# Editing a minibinder against a GreA/GreB C-terminal domain protein

The target is a transcription elongation factor GreA/GreB C-terminal domain-containing protein from the Parcubacteria group.

Target sequence: MNQERKKVLLNRLGKYLVQSRENADRSQKTLQYYAEQALSSWSIAGERKHAETELKLTQGLLEKAQMIRREVTASSEASLVRVFPPCFVVIELEGNKKKENRFYFLEVGSQIPGLKMISPSSPLGQAILNKRVGEHFSCEVETATISGTIKKIE

Starting binder, an 87-residue minibinder: SEDEREIRRLILTLEDKFVLSGDEDEEIQREVVRIMRRIRERLKRLDRRSRRRFRRILREVLEIIAINQPNAVRLIRELLRIIERLR

Predicted structure:
Amino acid sequence: MNQERKKVLLNRLGKYLVQSRENADRSQKTLQYYAEQALSSWSIAGERKHAETELKLTQGLLEKAQMIRREVTASSEASLVRVFPPCFVVIELEGNKKKENRFYFLEVGSQIPGLKMISPSSPLGQAILNKRVGEHFSCEVETATISGTIKKIE
Amino acid sequence: SEDEREIRRLILTLEDKFVLSGDEDEEIQREVVRIMRRIRERLKRLDRRSRRRFRRILREVLEIIAINQPNAVRLIRELLRIIERLR
């Protein structure tokens, strides 16, 4: 991944990891509080179950962000000829409007606030994997078509 | 099953479209609604246990997107309504 793109991504991930860790810690404390109280009332048992669900979600988000950081940290900064994770990709979509879309291409693709990420396991990711700048890509899934051209690989 | 495999592919396509929707394209929003309706049609073909499992998976995916894309919350609520009428 290009050095500048890697630096921006790691900085954004660092901020998100702090927030994600705080969210997971808060969820854990909430669960512990209701777990200690659960035998006293039916309404506390319901709050415990909700807290368990929240902890699972916040812990999962934290773990995913840590996996992404490990992938990006381990990445080479050498120039790429072909789209291969991890990298930053610019595509131009075909359709009514030719629009540029810019995103990180990561093995562990996830939704992180303010960061666009595509993984090679998705239909779009499969279509662009190993493509060179200037190459056309296309994928169709029943009622959806995504096609365009690779504009840049960083 | 074939339906389960296609539901997984449609969910992944839905996620791809949300990444691309950062261009504020109404056509992409309509495509996402169409994808969700297609998922609903395939869910109807599954047995009740499998339908409930995929509905839970899909709800979790949409909740994560809503956390990460606050501007998409109204669209996500519409998508959730499409699948919540299934039993």

Every structure and binding effect described here is a computational prediction, not a measurement.

## Trial 1: I64E

I64E appeared inconsequential for predicted binding. In the binder's third helix, I64 had rested against target L61 and Q111. Glutamate kept L61, traded Q111 for L57 and formed a salt bridge with target K64. The new charge pair may have offset the loss of a hydrophobic side chain. The starting design remained the parent.

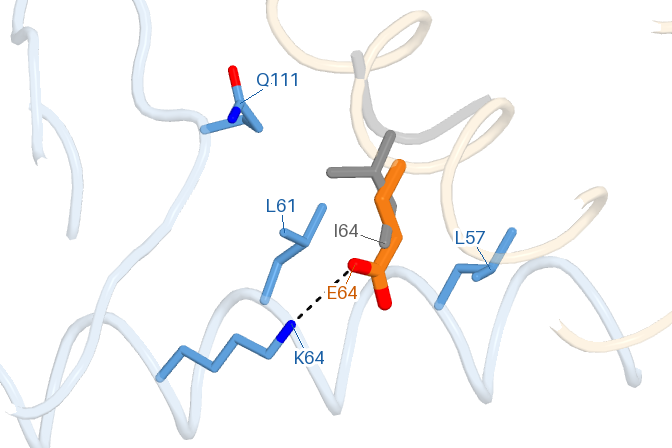
I64E beside target L57, L61, K64 and Q111, with the old side chain gray, the new one orange and target residues blue. The close-ups each come from a single predicted structure, whose polar contacts are dashed; the text counts only contacts that most of the models share.

## Trial 2: G22E, E31I and I67E

With G22E, E31I and I67E, the model predicted a far weaker interface. The variant could not be placed reliably on the target. In the parent, binder loop residue G22 and second-helix E31 had no lasting target contacts, and third-helix I67 only grazed target P113. Those sparse contacts did not explain the loss, and all three edits were dropped.

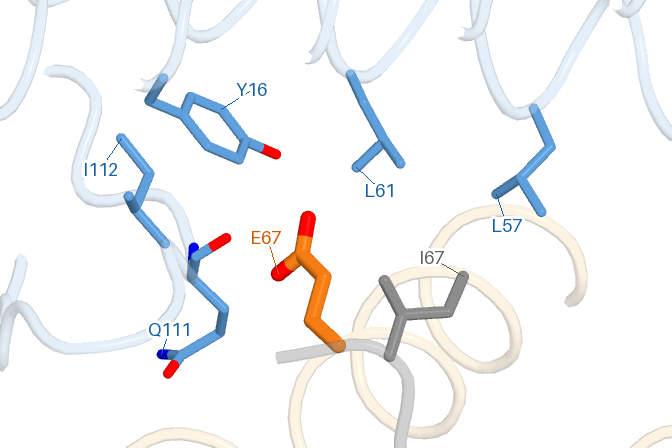
I67E with target Y16, L57, L61, Q111 and I112.

## Trial 3: I7A, K17L and D47S

Carrying I7A, K17L and D47S, the binder formed a stronger predicted interaction than the parent. Binder positions 7 and 47 made no regular target contact before or after. In the first helix, K17 had lain against target I146, whereas leucine met V141. Binder E31 and R34 also reached target T143, E31 with a hydrogen bond.

Leucine plausibly suited these hydrophobic strand residues better than lysine, though its share of the gain was not isolated. This variant became the parent.

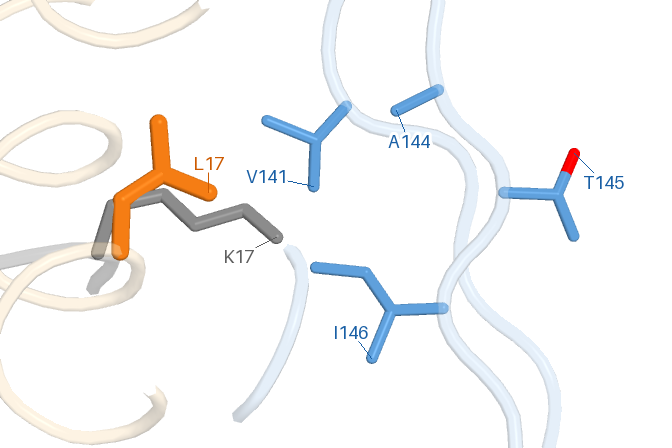
K17L with target V141, A144, T145 and I146.

## Trial 4: E15V

The E15V variant was predicted to bind about as well as the parent. The first-helix glutamate had leaned on target Q111, while valine only brushed Q111 and M117. Elsewhere, binder R34 lost target T143, and binder R49 came near the like charge of target K49. The glutamate seemed dispensable in this design, but the parent was kept.

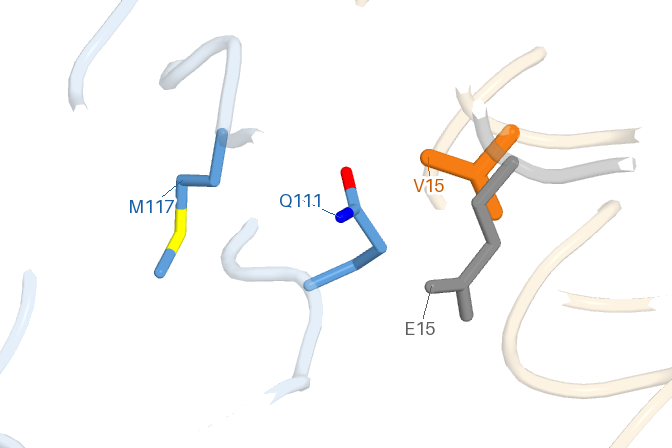
E15V with target Q111 and M117.

## Trial 5: R9H, R52Q and N68A

Together, R9H, R52Q and N68A appeared highly detrimental to predicted binding. Binder R9 gave up a salt bridge with target E142, the histidine lying against P123 instead. Binder R52 lost its hydrogen bond to target H50. Third-helix N68 had hydrogen-bonded to the backbone of target I112, G114 and L115, but alanine merely touched P113. The salt bridge between binder R56 and target E54 also disappeared.

Alanine cannot replace an amide's hydrogen bonds, making N68A a reasonable suspect among the three. None was retained.

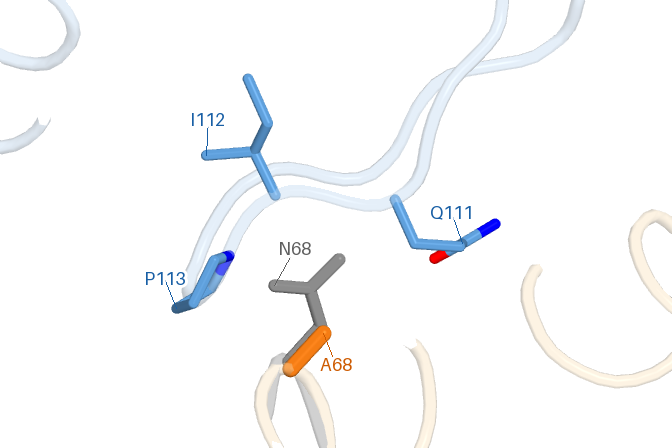
N68A with target Q111, I112 and P113, the old binder laid onto the new pose.

## Trial 6: D16E

According to the model, D16E greatly weakened the interface. In the parent, first-helix D16 sat against target I118 and L124 and hydrogen-bonded to S122 and the L124 backbone. With glutamate, no dependable binding arrangement emerged.

Target L124 lies near the start of a helix, where exposed backbone NH groups welcome a carboxylate. Glutamate has the same charge but is a methylene longer, so the site probably demands aspartate's exact reach. D16 stayed.

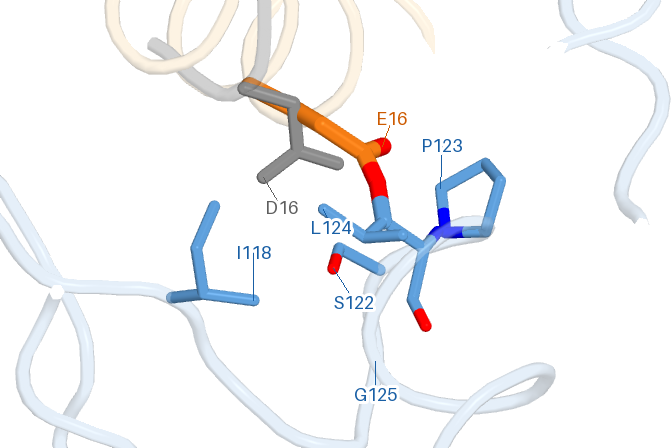
D16E with target I118, S122, P123, L124 and G125.

## Trial 7: E15K

Carrying E15K, the binder made a weaker predicted interaction than the parent. Lysine touched target Q111 just as glutamate had, but binder R34 lost target T143 and binder E60 lost target L61. Since neutral valine had been tolerated, positive charge may be unwelcome here, although the contacts showed no direct repulsion. The edit was set aside.

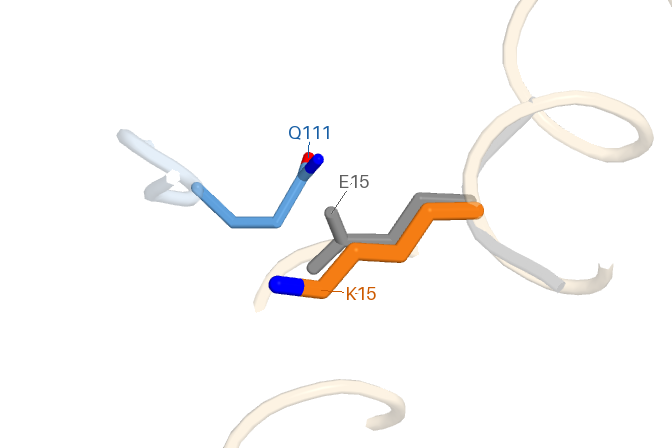
E15K beside target Q111.

## Trial 8: D16W and L20T

The variant with D16W and L20T was expected to bind far less avidly than the parent. The model found no convincing placement for it. Tryptophan put a bulky ring where binder D16 had bonded to target S122 and L124. One helical turn along, small, polar threonine replaced L20, which had nestled among target L93, N101, L124 and I146. Either change could have been damaging, and neither was kept.

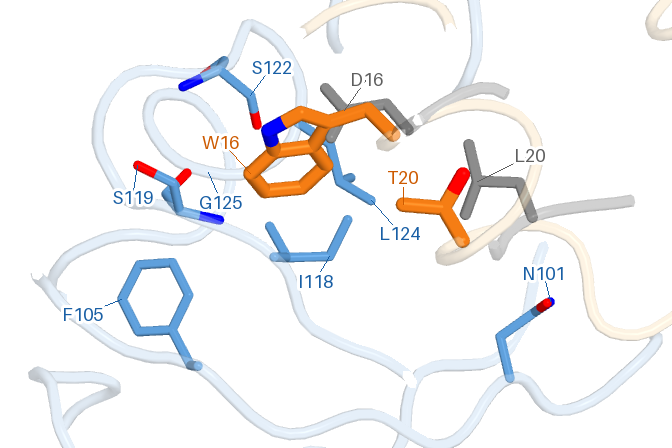
D16W and L20T laid onto the earlier design's pose, with target N101, F105, I118, S119, S122, L124 and G125.

## Trial 9: E31I

On its own, E31I appeared beneficial to predicted binding. Binder E31 had hydrogen-bonded to target T143, while isoleucine settled against neighboring E142. Binder E15 shifted from target Q111 to S110, and binder N68 gained a hydrogen bond to Q111. Binder D16 and R34 lost touch with target I118 and T143, respectively.

Removing a negative charge near E142 and offering its carbon chain a nonpolar partner may have outweighed the lost bond. In hindsight, G22E or I67E was the likelier problem in trial 2, though the parent differed then. E31I was carried forward.

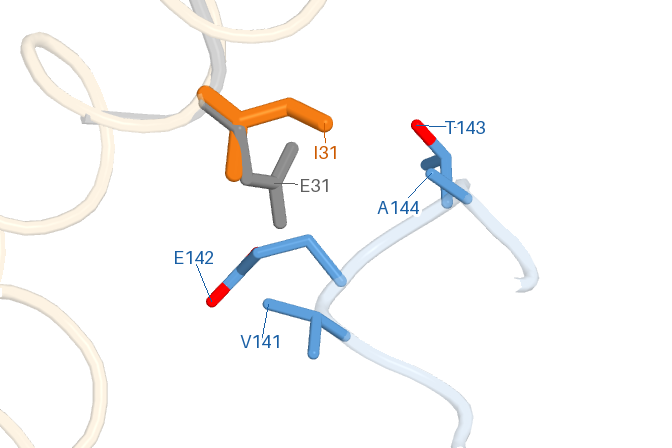
E31I with target V141, E142, T143 and A144.

## Trial 10: D16I, I28V and Q69E

For D16I, I28V and Q69E, the model predicted a much weaker interface. The binder shifted on the target. Isoleucine at position 16 touched target P123, L124 and V141 but could not make aspartate's hydrogen bonds. Binder Q69 lost target K116 on becoming glutamate, despite the opposite charges, and position 28 had no consistent contact either way. Binder L17 and I31 also left target V141 and E142.

The result fit a need for aspartate at 16 without isolating it. The parent was unchanged.

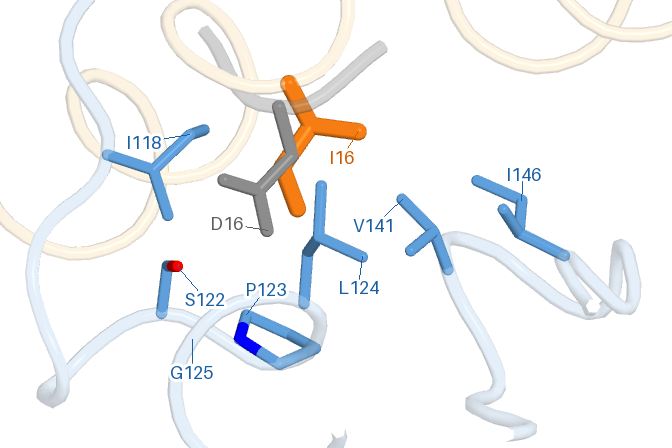
D16I with target I118, S122, P123, L124, G125, V141 and I146.

## Trial 11: D16E, I31F and I67T

With D16E, I31F and I67T, the binder's predicted interaction was far weaker than the parent's. No trustworthy complex was obtained. The edits replaced binder D16 at target S122 and L124, I31 at target E142, and I67 at target P113. D16E alone had already caused a similar collapse, so little could be learned about the other two. All were discarded.

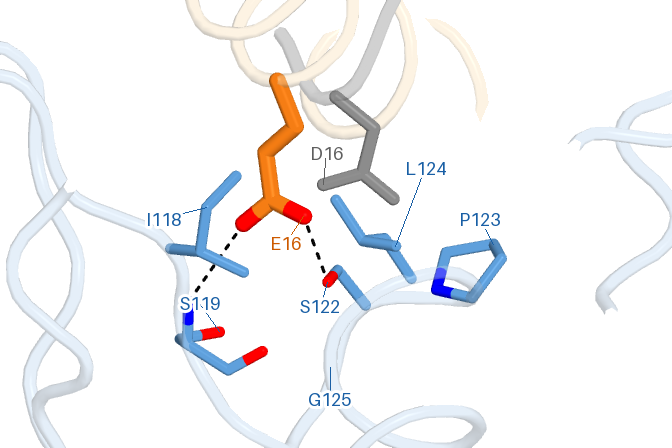
D16E with target I118, S119, S122, P123, L124 and G125.

## Trial 12: A7I and S21L

The variant with A7I and S21L was predicted to bind more avidly than the parent. A7I restored the binder's original isoleucine, still without a persistent target contact. In the loop after the first helix, binder S21 had made a backbone hydrogen bond to target K99. Leucine only skimmed K99, and binder L20 took over the backbone bond.

The end of the helix may have seated better, but these small changes did not clearly explain the gain. Both edits joined the parent.

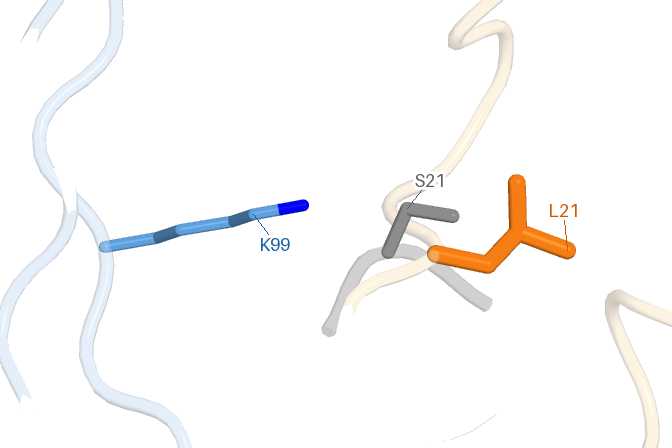
S21L beside target K99.

## Trial 13: L12V, L20F and R34T

L12V, L20F and R34T together appeared detrimental to predicted binding. Shortening binder L12 kept target S122 but lost S121. Phenylalanine at 20 still met target L93, L124 and I146, but lost N101 and the backbone bond to K99. Threonine gave up binder R34's faint contact with target E142 and T143.

The ring may have fit the hydrophobic patch less neatly than leucine, though the other edits could have contributed. The parent stood.

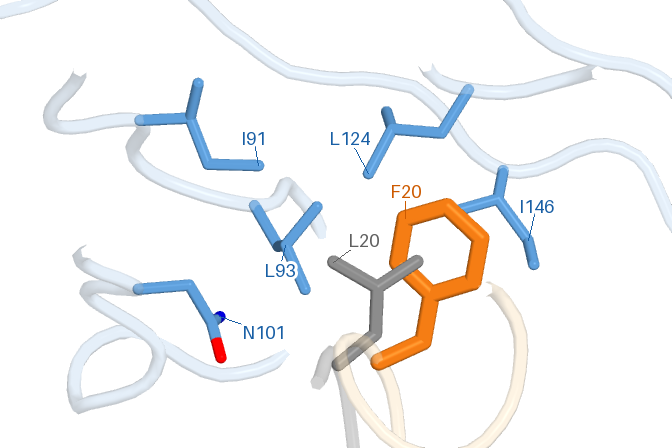
L20F with target I91, L93, N101, L124 and I146.

## Trial 14: L20N

The model indicated that L20N sharply weakened the interface. Asparagine kept target L93 and hydrogen-bonded to N101, but lost L124, I146 and the backbone bond to K99. Binder E15 also lost its hydrogen bonds to target S110 and Q111.

Asparagine is close to leucine in shape but polar, and its new bond apparently could not make up for the lost hydrophobic contact. L20 stayed.

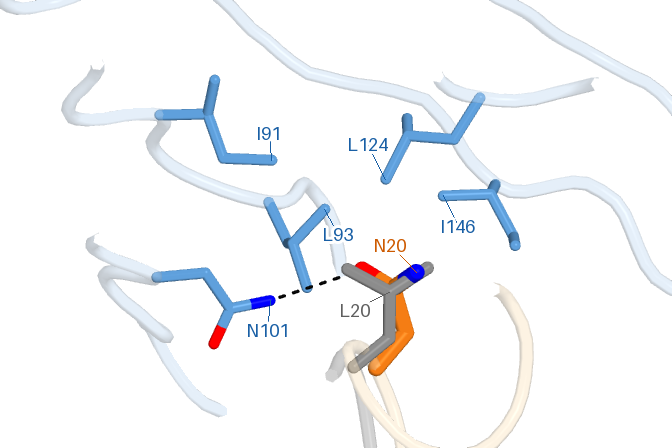
L20N with target I91, L93, N101, L124 and I146.

## Trial 15: D16N, I65V and N68D

Carrying D16N, I65V and N68D, the binder formed a far weaker predicted interaction than the parent. Asparagine at 16 kept the hydrogen bond to target S122 but lost the one to the L124 backbone. Aspartate at 68 still bonded to the target G114 backbone, but no longer to Q111, I112 or L115. Valine lost binder I65's slight contact with Q111.

Both polar swaps preserved size while changing charge and hydrogen bonding. Aspartate, for instance, cannot donate to backbone carbonyls as asparagine can. Their separate costs were unknown, and the variant was dropped.

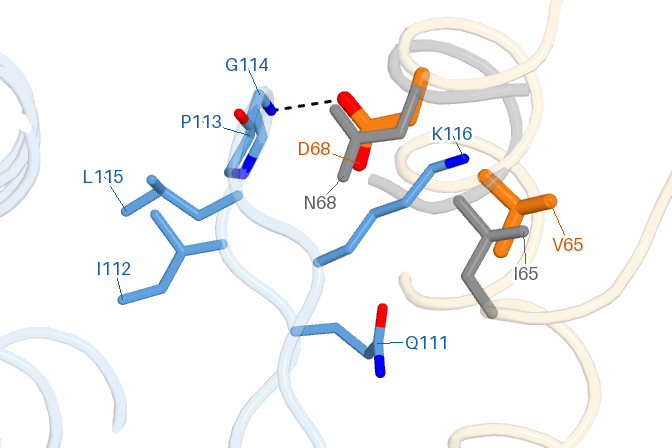
N68D and I65V with target Q111, I112, P113, G114, L115 and K116.

## Trial 16: E27D, I31V and R52L

The variant with E27D, I31V and R52L was expected to bind about as well as the parent. Aspartate lost binder E27's glancing contact with target A144. Valine at 31 still met target E142, as did binder R34. Leucine gave up binder R52's hydrogen bond to target H50, suggesting that this bond was not essential and that R52Q was not the main problem in trial 5. The parent was retained.

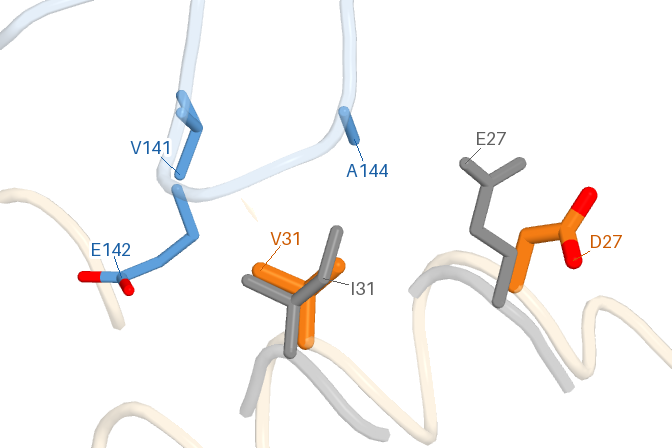
I31V and E27D with target V141, E142 and A144.

## The final design

The best design came from trial 12 and differed from the start by K17L, S21L, E31I and D47S. Its modelled interface was confident, and its predicted binding was far better than the starting binder's.

Final sequence: SEDEREIRRLILTLEDLFVLLGDEDEEIQRIVVRIMRRIRERLKRLSRRSRRRFRRILREVLEIIAINQPNAVRLIRELLRIIERLR

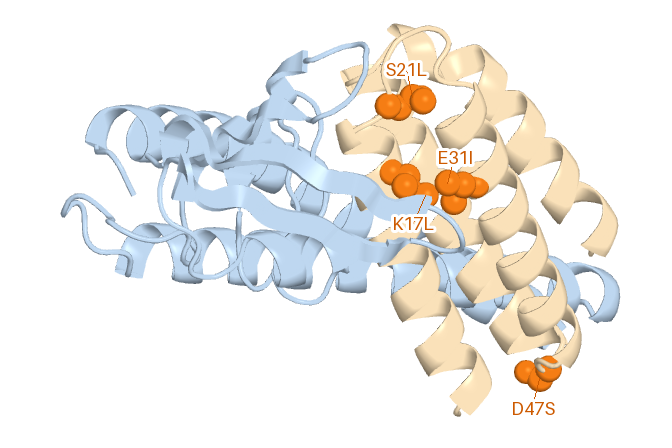
The final complex, with the target pale blue, the binder pale orange and side chains that differ from the start as orange spheres.

## What this target wants

Above all, the predictions favor aspartate at binder position 16, bonding to target S122 and the L124 backbone, and leucine at 20, filling the patch of target L93, L124 and I146. Even glutamate at 16 or asparagine at 20 was very costly alone.

They also favor asparagine at binder position 68, bonding along the target's Q111–L115 loop, though it was only changed alongside other edits. Position 31 prefers isoleucine to glutamate beside target E142, and valine seems acceptable. Leucine at 17, against target V141, and at 21 each arrived in a beneficial combination. Binder R38 and R56 supplied salt bridges to target E142 and E54 but were never tested.

Binder positions 27, 52 and 64 look more forgiving. The predictions argue against lysine at 15, a polar side chain at 20, removing the amide at 68, and any tested replacement for D16.